# Tuning a nanobody against a bacterial DUF2853 family protein

The target, a bacterial DUF2853 family protein: MADWAADVKKYAPDADDTVIAGIVKHCGIALQSADSSLVSFSDPAELARVRESFLKKKLGLTEDDASLDAAISSVGAKLAGTSRRNRVTVYYLLADHFGKLSLFG

The starting nanobody (VHH): QVQLVESGGGLVQAGGSLRLSCGASGTIADFLSVGWYRQASGKQRELVASILFNGVKNYADSVKGRFTISRDNAKNTVYLQMNSLKPEDTAVYYCKALDIRGGRGYTYWGQGTQVTVSS

Predicted starting complex, target first:
């Protein structure tokens, strides 16, 4: 059983359950598949979807693509020492940096 | 055990400037992020600015154009340059670091430094 909140709190112990649930809801059907529930940082098309669909569309960010890509890669680099880069956790950490957690709670 | 120590707060007239410093006992280049938060009396703590380890920055709308976050890895310090200060910037300012290495995250907070902006 995948416990998305437990994984988020492993990295961000202060995370609010309501915010995590909102991110889980946003991810939707992607969480039903093992592959799509993870973010592949070696796949440029995947990273572009994170930038366009999550950072720009959902979070409403207007920074240029280079800045948004750098933020995505920063999270990926710090998670590289783990076996799992869960989409909910990646999205939480990005929303936290950009001060957009309130959109989900 | 990482300790964060804020400094540079004080009393300043509206329109003035202050620079806050956040010194860390751990290596700040190793953290995912370092951020400045503030809490005015009777209000919830809110994000002011954040910097990721690779230099990507974010600012609250209320401070954009007036505040600048920066990092000096050689001095192991994160700064918040606050210009054009307004009375509504009055708050205790806290430094926060998030370290997610090794598959587990640790959140560190400083003790806070008071910033008071008089009209």
């Amino acid at each position: 059983m995948a416990d998305w909140a437990a994984d988020v709190k492993k990295y961000a112990p202060d995370a609010d359950d309501t915010v995590i649930a909102g991110i889980v809801k946003h991810c939707g059907i992607a969480l039903q598949s093992a592959d799509s529930s993870l973010v592949s940082f070696s796949d440029p098309a995947e990273l572009a979807r994170v930038r366009e669909s999550f950072l720009k569309k959902k979070l409403g960010l207007t920074e240029d693509d280079a800045s948004l890509d750098a933020a995505i890669s920063s999270v990926g680099a710090k998670l590289a020492g783990t076996s799992r880069r869960n989409r909910v956790t990646v999205y939480y950490l990005l929303a936290d940096h950009f001060g957009k957690l309130s959109l989900f709670g | 055990q990482v300790q964060l120590v804020e400094s540079g707060g004080g009393l300043v007239q509206a329109g003035g400037s202050l620079r806050l410093s956040c010194g860390a006992s751990g290596t700040i280049a190793d953290f995912l992020s370092v951020g400045w938060y503030r809490q005015a009396s009777g209000k919830q703590r809110e994000l002011v600015a954040s910097i990721l380890f690779n230099g990507v920055k974010n600012y609250a709308d209320s401070v954009k154009g007036r505040f600048t976050i920066s990092r000096d890895n050689a001095k192991n310090t994160v700064y918040l340059q606050m210009n054009s200060l307004k009375p509504e910037d009055t708050a205790v300012y806290y430094c926060k670091a998030l370290d997610i290495r090794g598959g587990r995250g640790y959140t560190y907070w400083g003790q806070g430094t008071q910033v008071t902006v008089s009209s």

The site combined helical surfaces of the target around Lys10 and Tyr11, from Ala70 to Lys78, and from Asp96 to Phe98 with neighbouring loops. The binder's CDR1 reached target Lys78, its CDR2 lay across Ala70, Ala71, Ser74 and His97, and its CDR3 met Lys10 and Tyr11. Numbering is sequential along each chain, rather than by an antibody scheme.

All structures and binding effects here were computed, not measured in a laboratory. Each mutant was built on, and compared with, the best design so far, called the reference.

## Mutant 1

When binder aspartate 30 was changed to asparagine, leucine 32 to tryptophan and glycine 103 to glutamate, the predicted verdict was severe impairment. No reliable pose emerged. In the starting design, which remained the reference, Asp30 made a backbone hydrogen bond to target Lys78, and Leu32 rested against target Val75 and Lys78. Tryptophan may have been too bulky there, although the mutations were not tested separately.

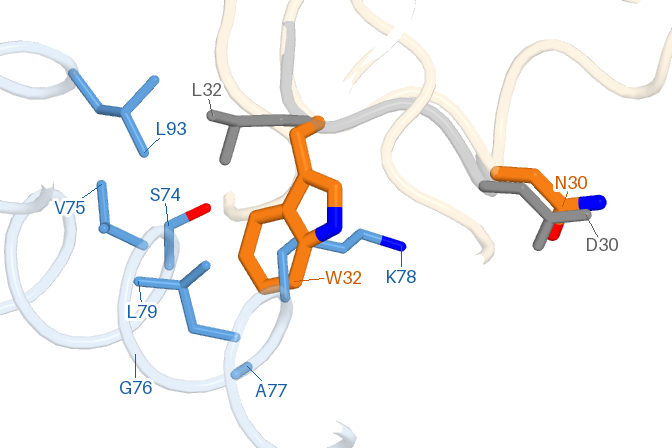
Leucine 32 to tryptophan and aspartate 30 to asparagine, overlaid on the reference pose near target Val75 and Lys78, with old side chains gray, new ones orange and target residues blue. Here and below, any dashes link polar atoms that lie close in one sampled model; the discussion ignores those that don't recur across predictions.

## Mutant 2

With threonine 107 to valine in CDR3, the modelled complex seemed more tightly bound. Threonine had only grazed target Pro13 and Asp14, whereas valine packed against both, and binder Lys96 gained a salt bridge to Asp14. Replacing a hydroxyl with a methyl group keeps the shape and probably suited the nonpolar proline ring. This mutant became the reference.

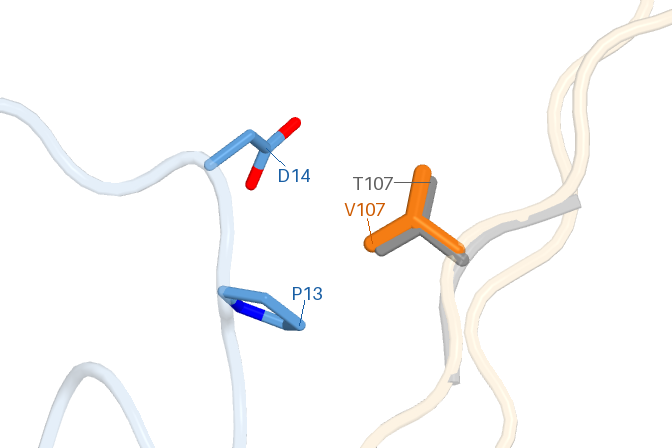
Threonine 107 to valine beside target Pro13 and Asp14.

## Mutant 3

The valine 56 to aspartate variant showed much poorer predicted binding and was dropped. Valine, in CDR2, had covered target Ala70 and Ala71. Aspartate gave up that packing for a hydrogen bond to target His97, while binder Asn54 traded packing on target Ser74 for a hydrogen bond. The new bonds apparently could not repay the cost of putting a charge beside two alanines.

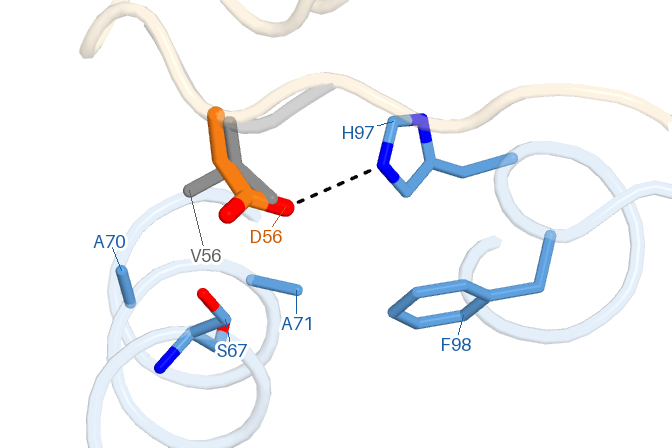
Valine 56 to aspartate near target Ala70, Ala71 and His97.

## Mutant 4

After phenylalanine 53 to alanine, asparagine 58 to serine and arginine 104 to glutamate, the predicted interface was plausibly more stable. Ala53 lost most of the ring's contact with target Ser74, Ala77 and Lys78. Ser58 kept the packing on target His97 and Phe98 and the hydrogen bond to the His97 backbone, but lost that to Phe98. Position 104 still only brushed target Lys10 and Tyr11.

Elsewhere, framework Leu47 gained contact with target Gly99, and binder Asn54 a hydrogen bond to target Ser74. Smaller side chains may have let CDR2 settle, but no single mutation could be credited. All three entered the reference.

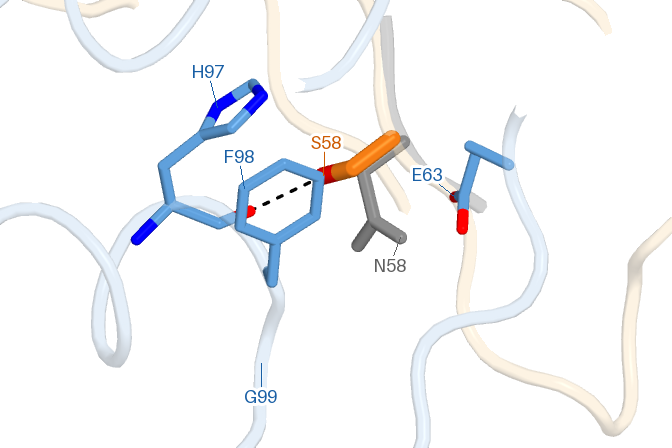
Asparagine 58 to serine beside target His97, Phe98 and Gly99.

## Mutant 5

In this model, asparagine 54 to glutamine appeared to leave the binder no better or worse at binding. The longer CDR2 side chain still lay against target Ser74 but lost the hydrogen bonds to Ser74 and the Ala70 backbone, suggesting that they contributed little overall. The reference kept Asn54.

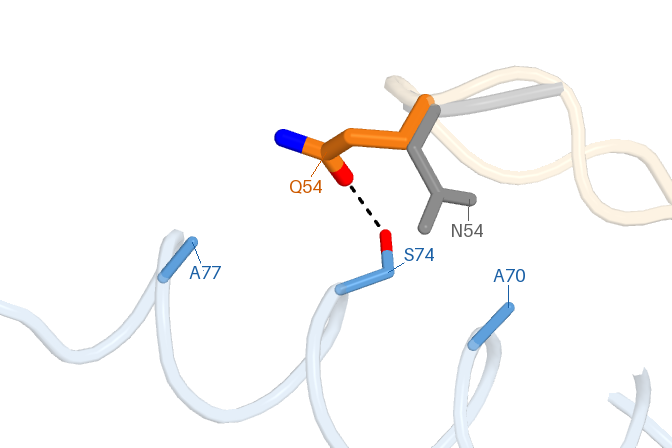
Asparagine 54 to glutamine near target Ala70 and Ser74.

## Mutant 6

The expected effect of isoleucine 51 to proline on affinity was strongly detrimental, and it was discarded. Ile51 had hardly contacted target His97, yet no dependable pose remained. Proline lacks a backbone amide hydrogen and may have distorted the strand supporting CDR2.

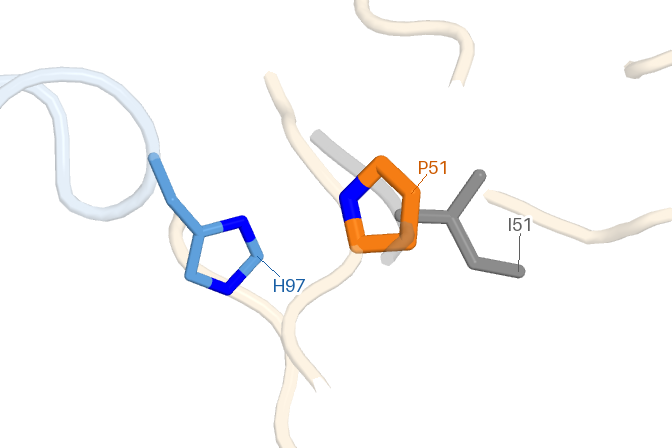
Isoleucine 51 to proline, overlaid on the reference pose near target His97.

## Mutant 7

When leucine 52 to phenylalanine, serine 58 to asparagine and valine 107 to threonine were introduced, the computed verdict was major impairment. The binder could not be placed with confidence, and the reference stood. Asn58 and Thr107 had both been accommodated in the starting design, so suspicion fell on Phe52. Leucine had nestled among target Ala71, Ser74 and His97, where a rigid ring might not fit.

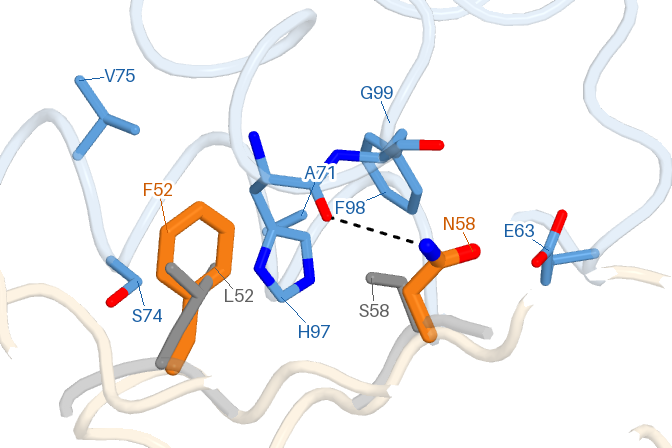
Leucine 52 to phenylalanine and serine 58 to asparagine near target Ala71, Ser74, His97 and Phe98.

## Mutant 8

With leucine 32 to phenylalanine, leucine 52 to phenylalanine and alanine 53 to histidine, the modelled complex seemed far more loosely bound. It had no trustworthy pose and was set aside. Binder Leu32 had packed against target Val75, Lys78 and Leu93, so rings replaced two closely fitted leucines on the same helix. Crowding was a plausible cause.

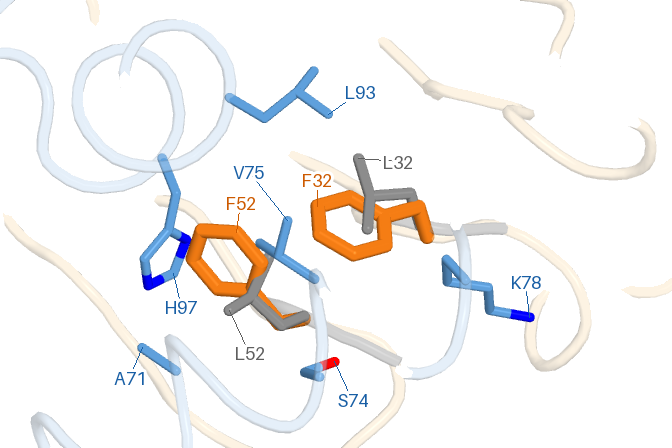
Leucines 32 and 52 to phenylalanine, overlaid on the reference pose near target Ala71, Val75, Lys78 and His97.

## Mutant 9

The variant with leucine 32 to tryptophan and valine 107 to asparagine showed much poorer predicted binding. No convincing pose was found, and neither mutation was kept. Tryptophan may again have crowded target Val75 and Lys78, while polar asparagine offered less to target Pro13 than valine had.

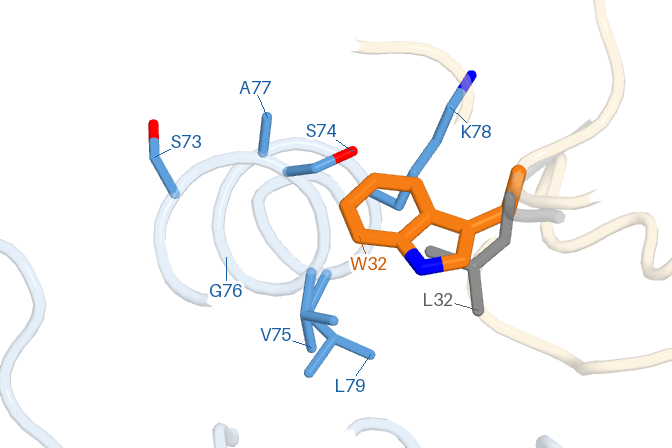
Leucine 32 to tryptophan, overlaid on the reference pose near target Val75 and Lys78.

## Mutant 10

After alanine 53 to glutamine and glycine 103 to tyrosine, the predicted interface was plausibly far less stable. The binder took a different pose, in which Gln53 had no consistent contact. Gly103 had skimmed target Lys10, Tyr11 and Thr82, whereas Tyr103 lay against target His26 and made a backbone hydrogen bond to target Ser53. CDR3 may have needed glycine's small size or flexibility. The reference was unchanged.

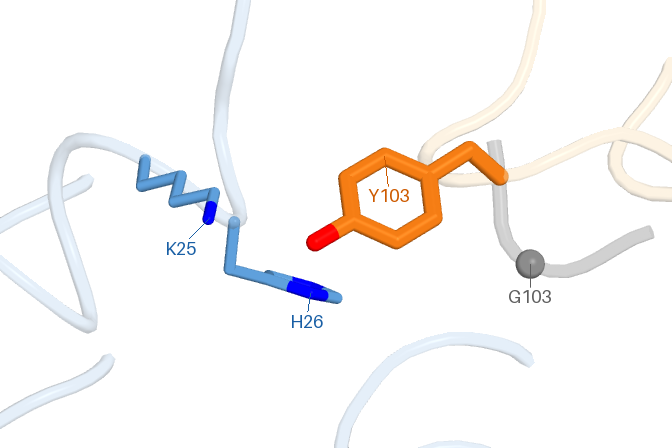
Glycine 103 to tyrosine near target Lys25 and His26, with the old binder overlaid on the new pose.

## Mutant 11

In this model, serine 50 to isoleucine, valine 56 to leucine and isoleucine 100 to asparagine appeared to leave the binder much worse at binding. No reliable pose survived, and the mutant was dropped. Isoleucine could not repeat Ser50's hydrogen bond to target His97, leucine added bulk over the target alanines, and asparagine made a nonpolar contact with target Tyr11, Lys78 and Leu79 polar. Any of these might have contributed.

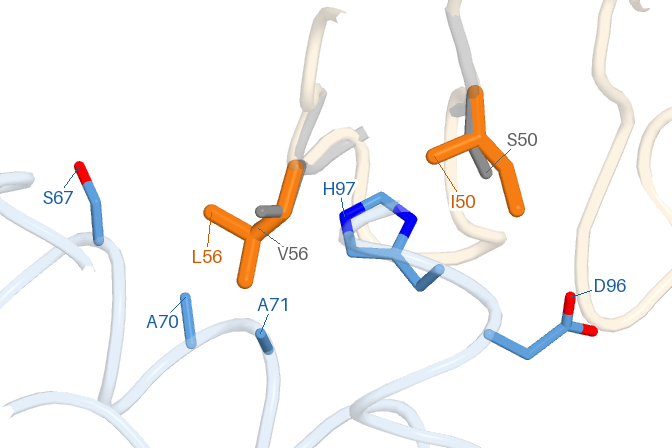
Valine 56 to leucine and serine 50 to isoleucine, overlaid on the reference pose near target Ala70, Ala71 and His97.

## Mutant 12

For leucine 32 to isoleucine, leucine 98 to glycine and isoleucine 100 to threonine, the expected effect on affinity was highly detrimental. The pose was uncertain and the reference stayed. Binder Leu98 had only lightly touched target Tyr11, Leu93 and Asp96, but may have braced CDR3. Altered branching at 32 or added polarity at 100 could also have spoiled the packing.

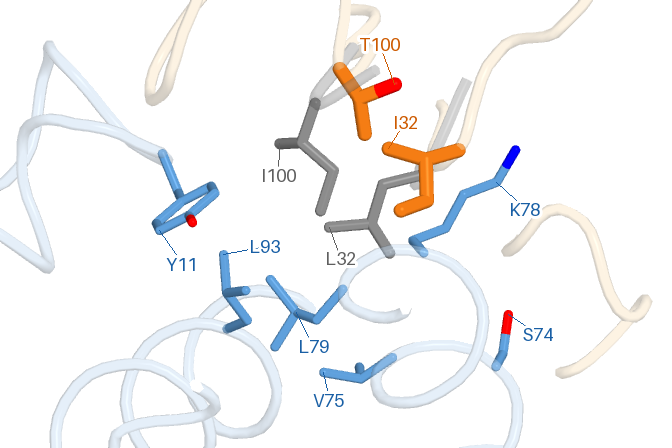
Leucine 32 to isoleucine and isoleucine 100 to threonine, overlaid on the reference pose near target Tyr11, Val75 and Lys78.

## Mutant 13

When isoleucine 100 to valine and glycine 102 to arginine were introduced, the predicted verdict was improvement. Val100 held on to target Tyr11 but no longer packed against Lys78 or Leu79. Neither residue at 102 made a lasting contact. Binder Asn54 gained a backbone hydrogen bond to target Ser74, but the contacts did not clearly explain the gain. This mutant became the reference.

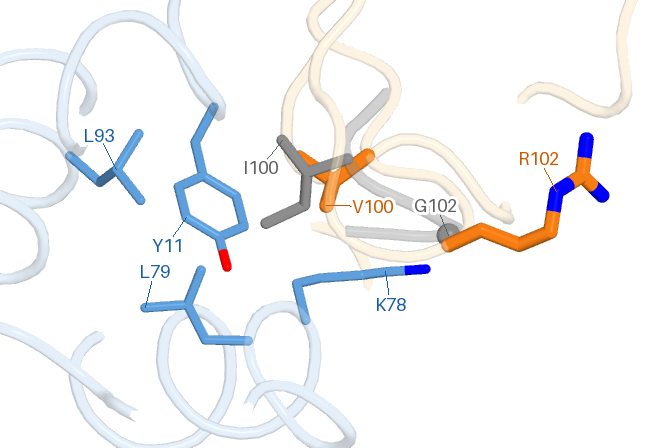
Isoleucine 100 to valine and glycine 102 to arginine, with target Tyr11, Lys78 and Leu79.

## Mutant 14

With alanine 53 to tyrosine and valine 107 to lysine, the modelled complex seemed much more loosely bound. Tyr53 packed on target Ser74 and Lys78, and binder Val100 also reached Lys78. Lys107 formed a salt bridge to target Asp14 but abandoned Pro13, and binder Asn54 lost its hydrogen bonds and packing with Ser74. The losses apparently outweighed the new contacts, and neither mutation was kept.

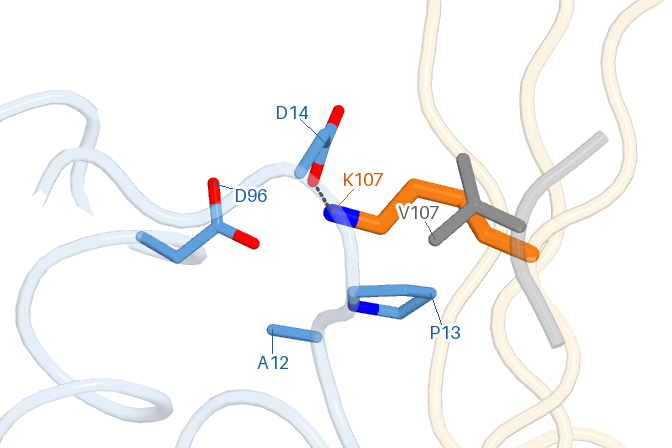
Valine 107 to lysine beside target Pro13 and Asp14.

## Mutant 15

The variant with serine 50 to arginine and glutamate 104 to methionine showed far poorer predicted binding. It gave no dependable pose and was discarded. Glu104 had scarcely met target Lys10, whereas Ser50 sat against target His97 and hydrogen-bonded to it. A long, charged arginine in that space was the likelier cause.

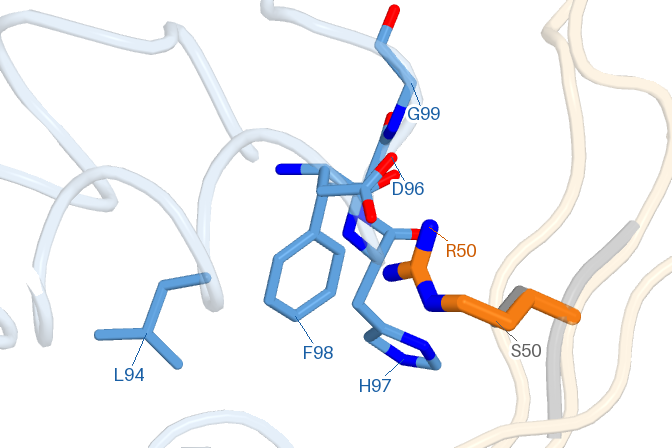
Serine 50 to arginine, overlaid on the reference pose near target Asp96, His97 and Phe98.

## Mutant 16

After valine 100 to isoleucine and glutamate 104 to arginine, the predicted interface was plausibly as stable as before. Ile100 packed on target Tyr11 as valine had, and Arg104 only grazed target Lys10 and Tyr11. Binder Leu32 gained packing on target Val75 and Leu93, while binder Asn54 lost its backbone hydrogen bond to Ser74. Both restored residues seemed acceptable, at least together, and the reference stood.

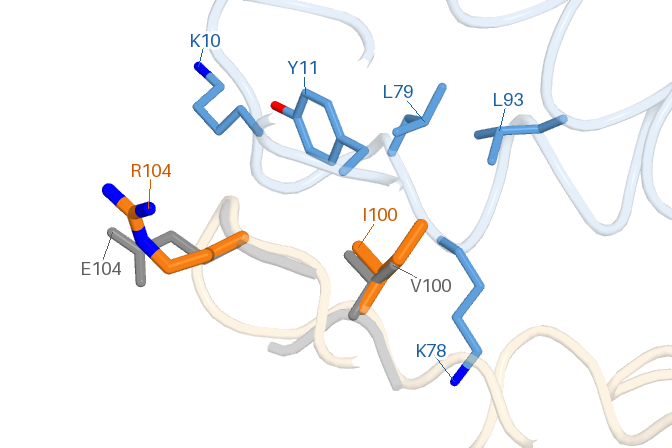
Valine 100 to isoleucine and glutamate 104 to arginine near target Lys10 and Tyr11.

## The resulting design

The best design was mutant 13: QVQLVESGGGLVQAGGSLRLSCGASGTIADFLSVGWYRQASGKQRELVASILANGVKSYADSVKGRFTISRDNAKNTVYLQMNSLKPEDTAVYYCKALDVRRGEGYVYWGQGTQVTVSS

It carried Ala53, Ser58, Val100, Arg102, Glu104 and Val107. Its interface was modelled with confidence, and its predicted binding was far better than that of the start.

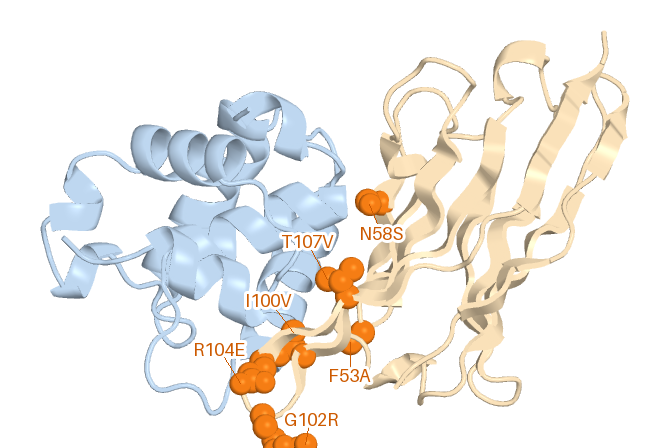
The final complex, with the target pale blue, the binder pale orange and side chains that differ from the start as orange spheres.

## What this target wants

The predictions favored modest nonpolar side chains on the binder: Leu32 against target Lys78, Leu52 among Ala71, Ser74 and His97, Val56 over Ala70 and Ala71, valine or isoleucine at 100 against Tyr11, and Val107 on Pro13. Small polar serines at 50 and 58 suited target His97, while 54 accepted either amide. Binder Tyr37 and Lys96 met target Asp96 and Asp14 respectively, and binder Asp30 and Gly105 made backbone hydrogen bonds with target Lys78 and Lys10.

The clearest things to avoid were aspartate at 56 and proline at 51. Combined mutations also argued, less directly, against rings at 32 or 52, bulk at 50 or 103, and polar residues at 100 or 107. Overall, the predictions favored preserving close nonpolar packing over trading it for a hydrogen bond or salt bridge.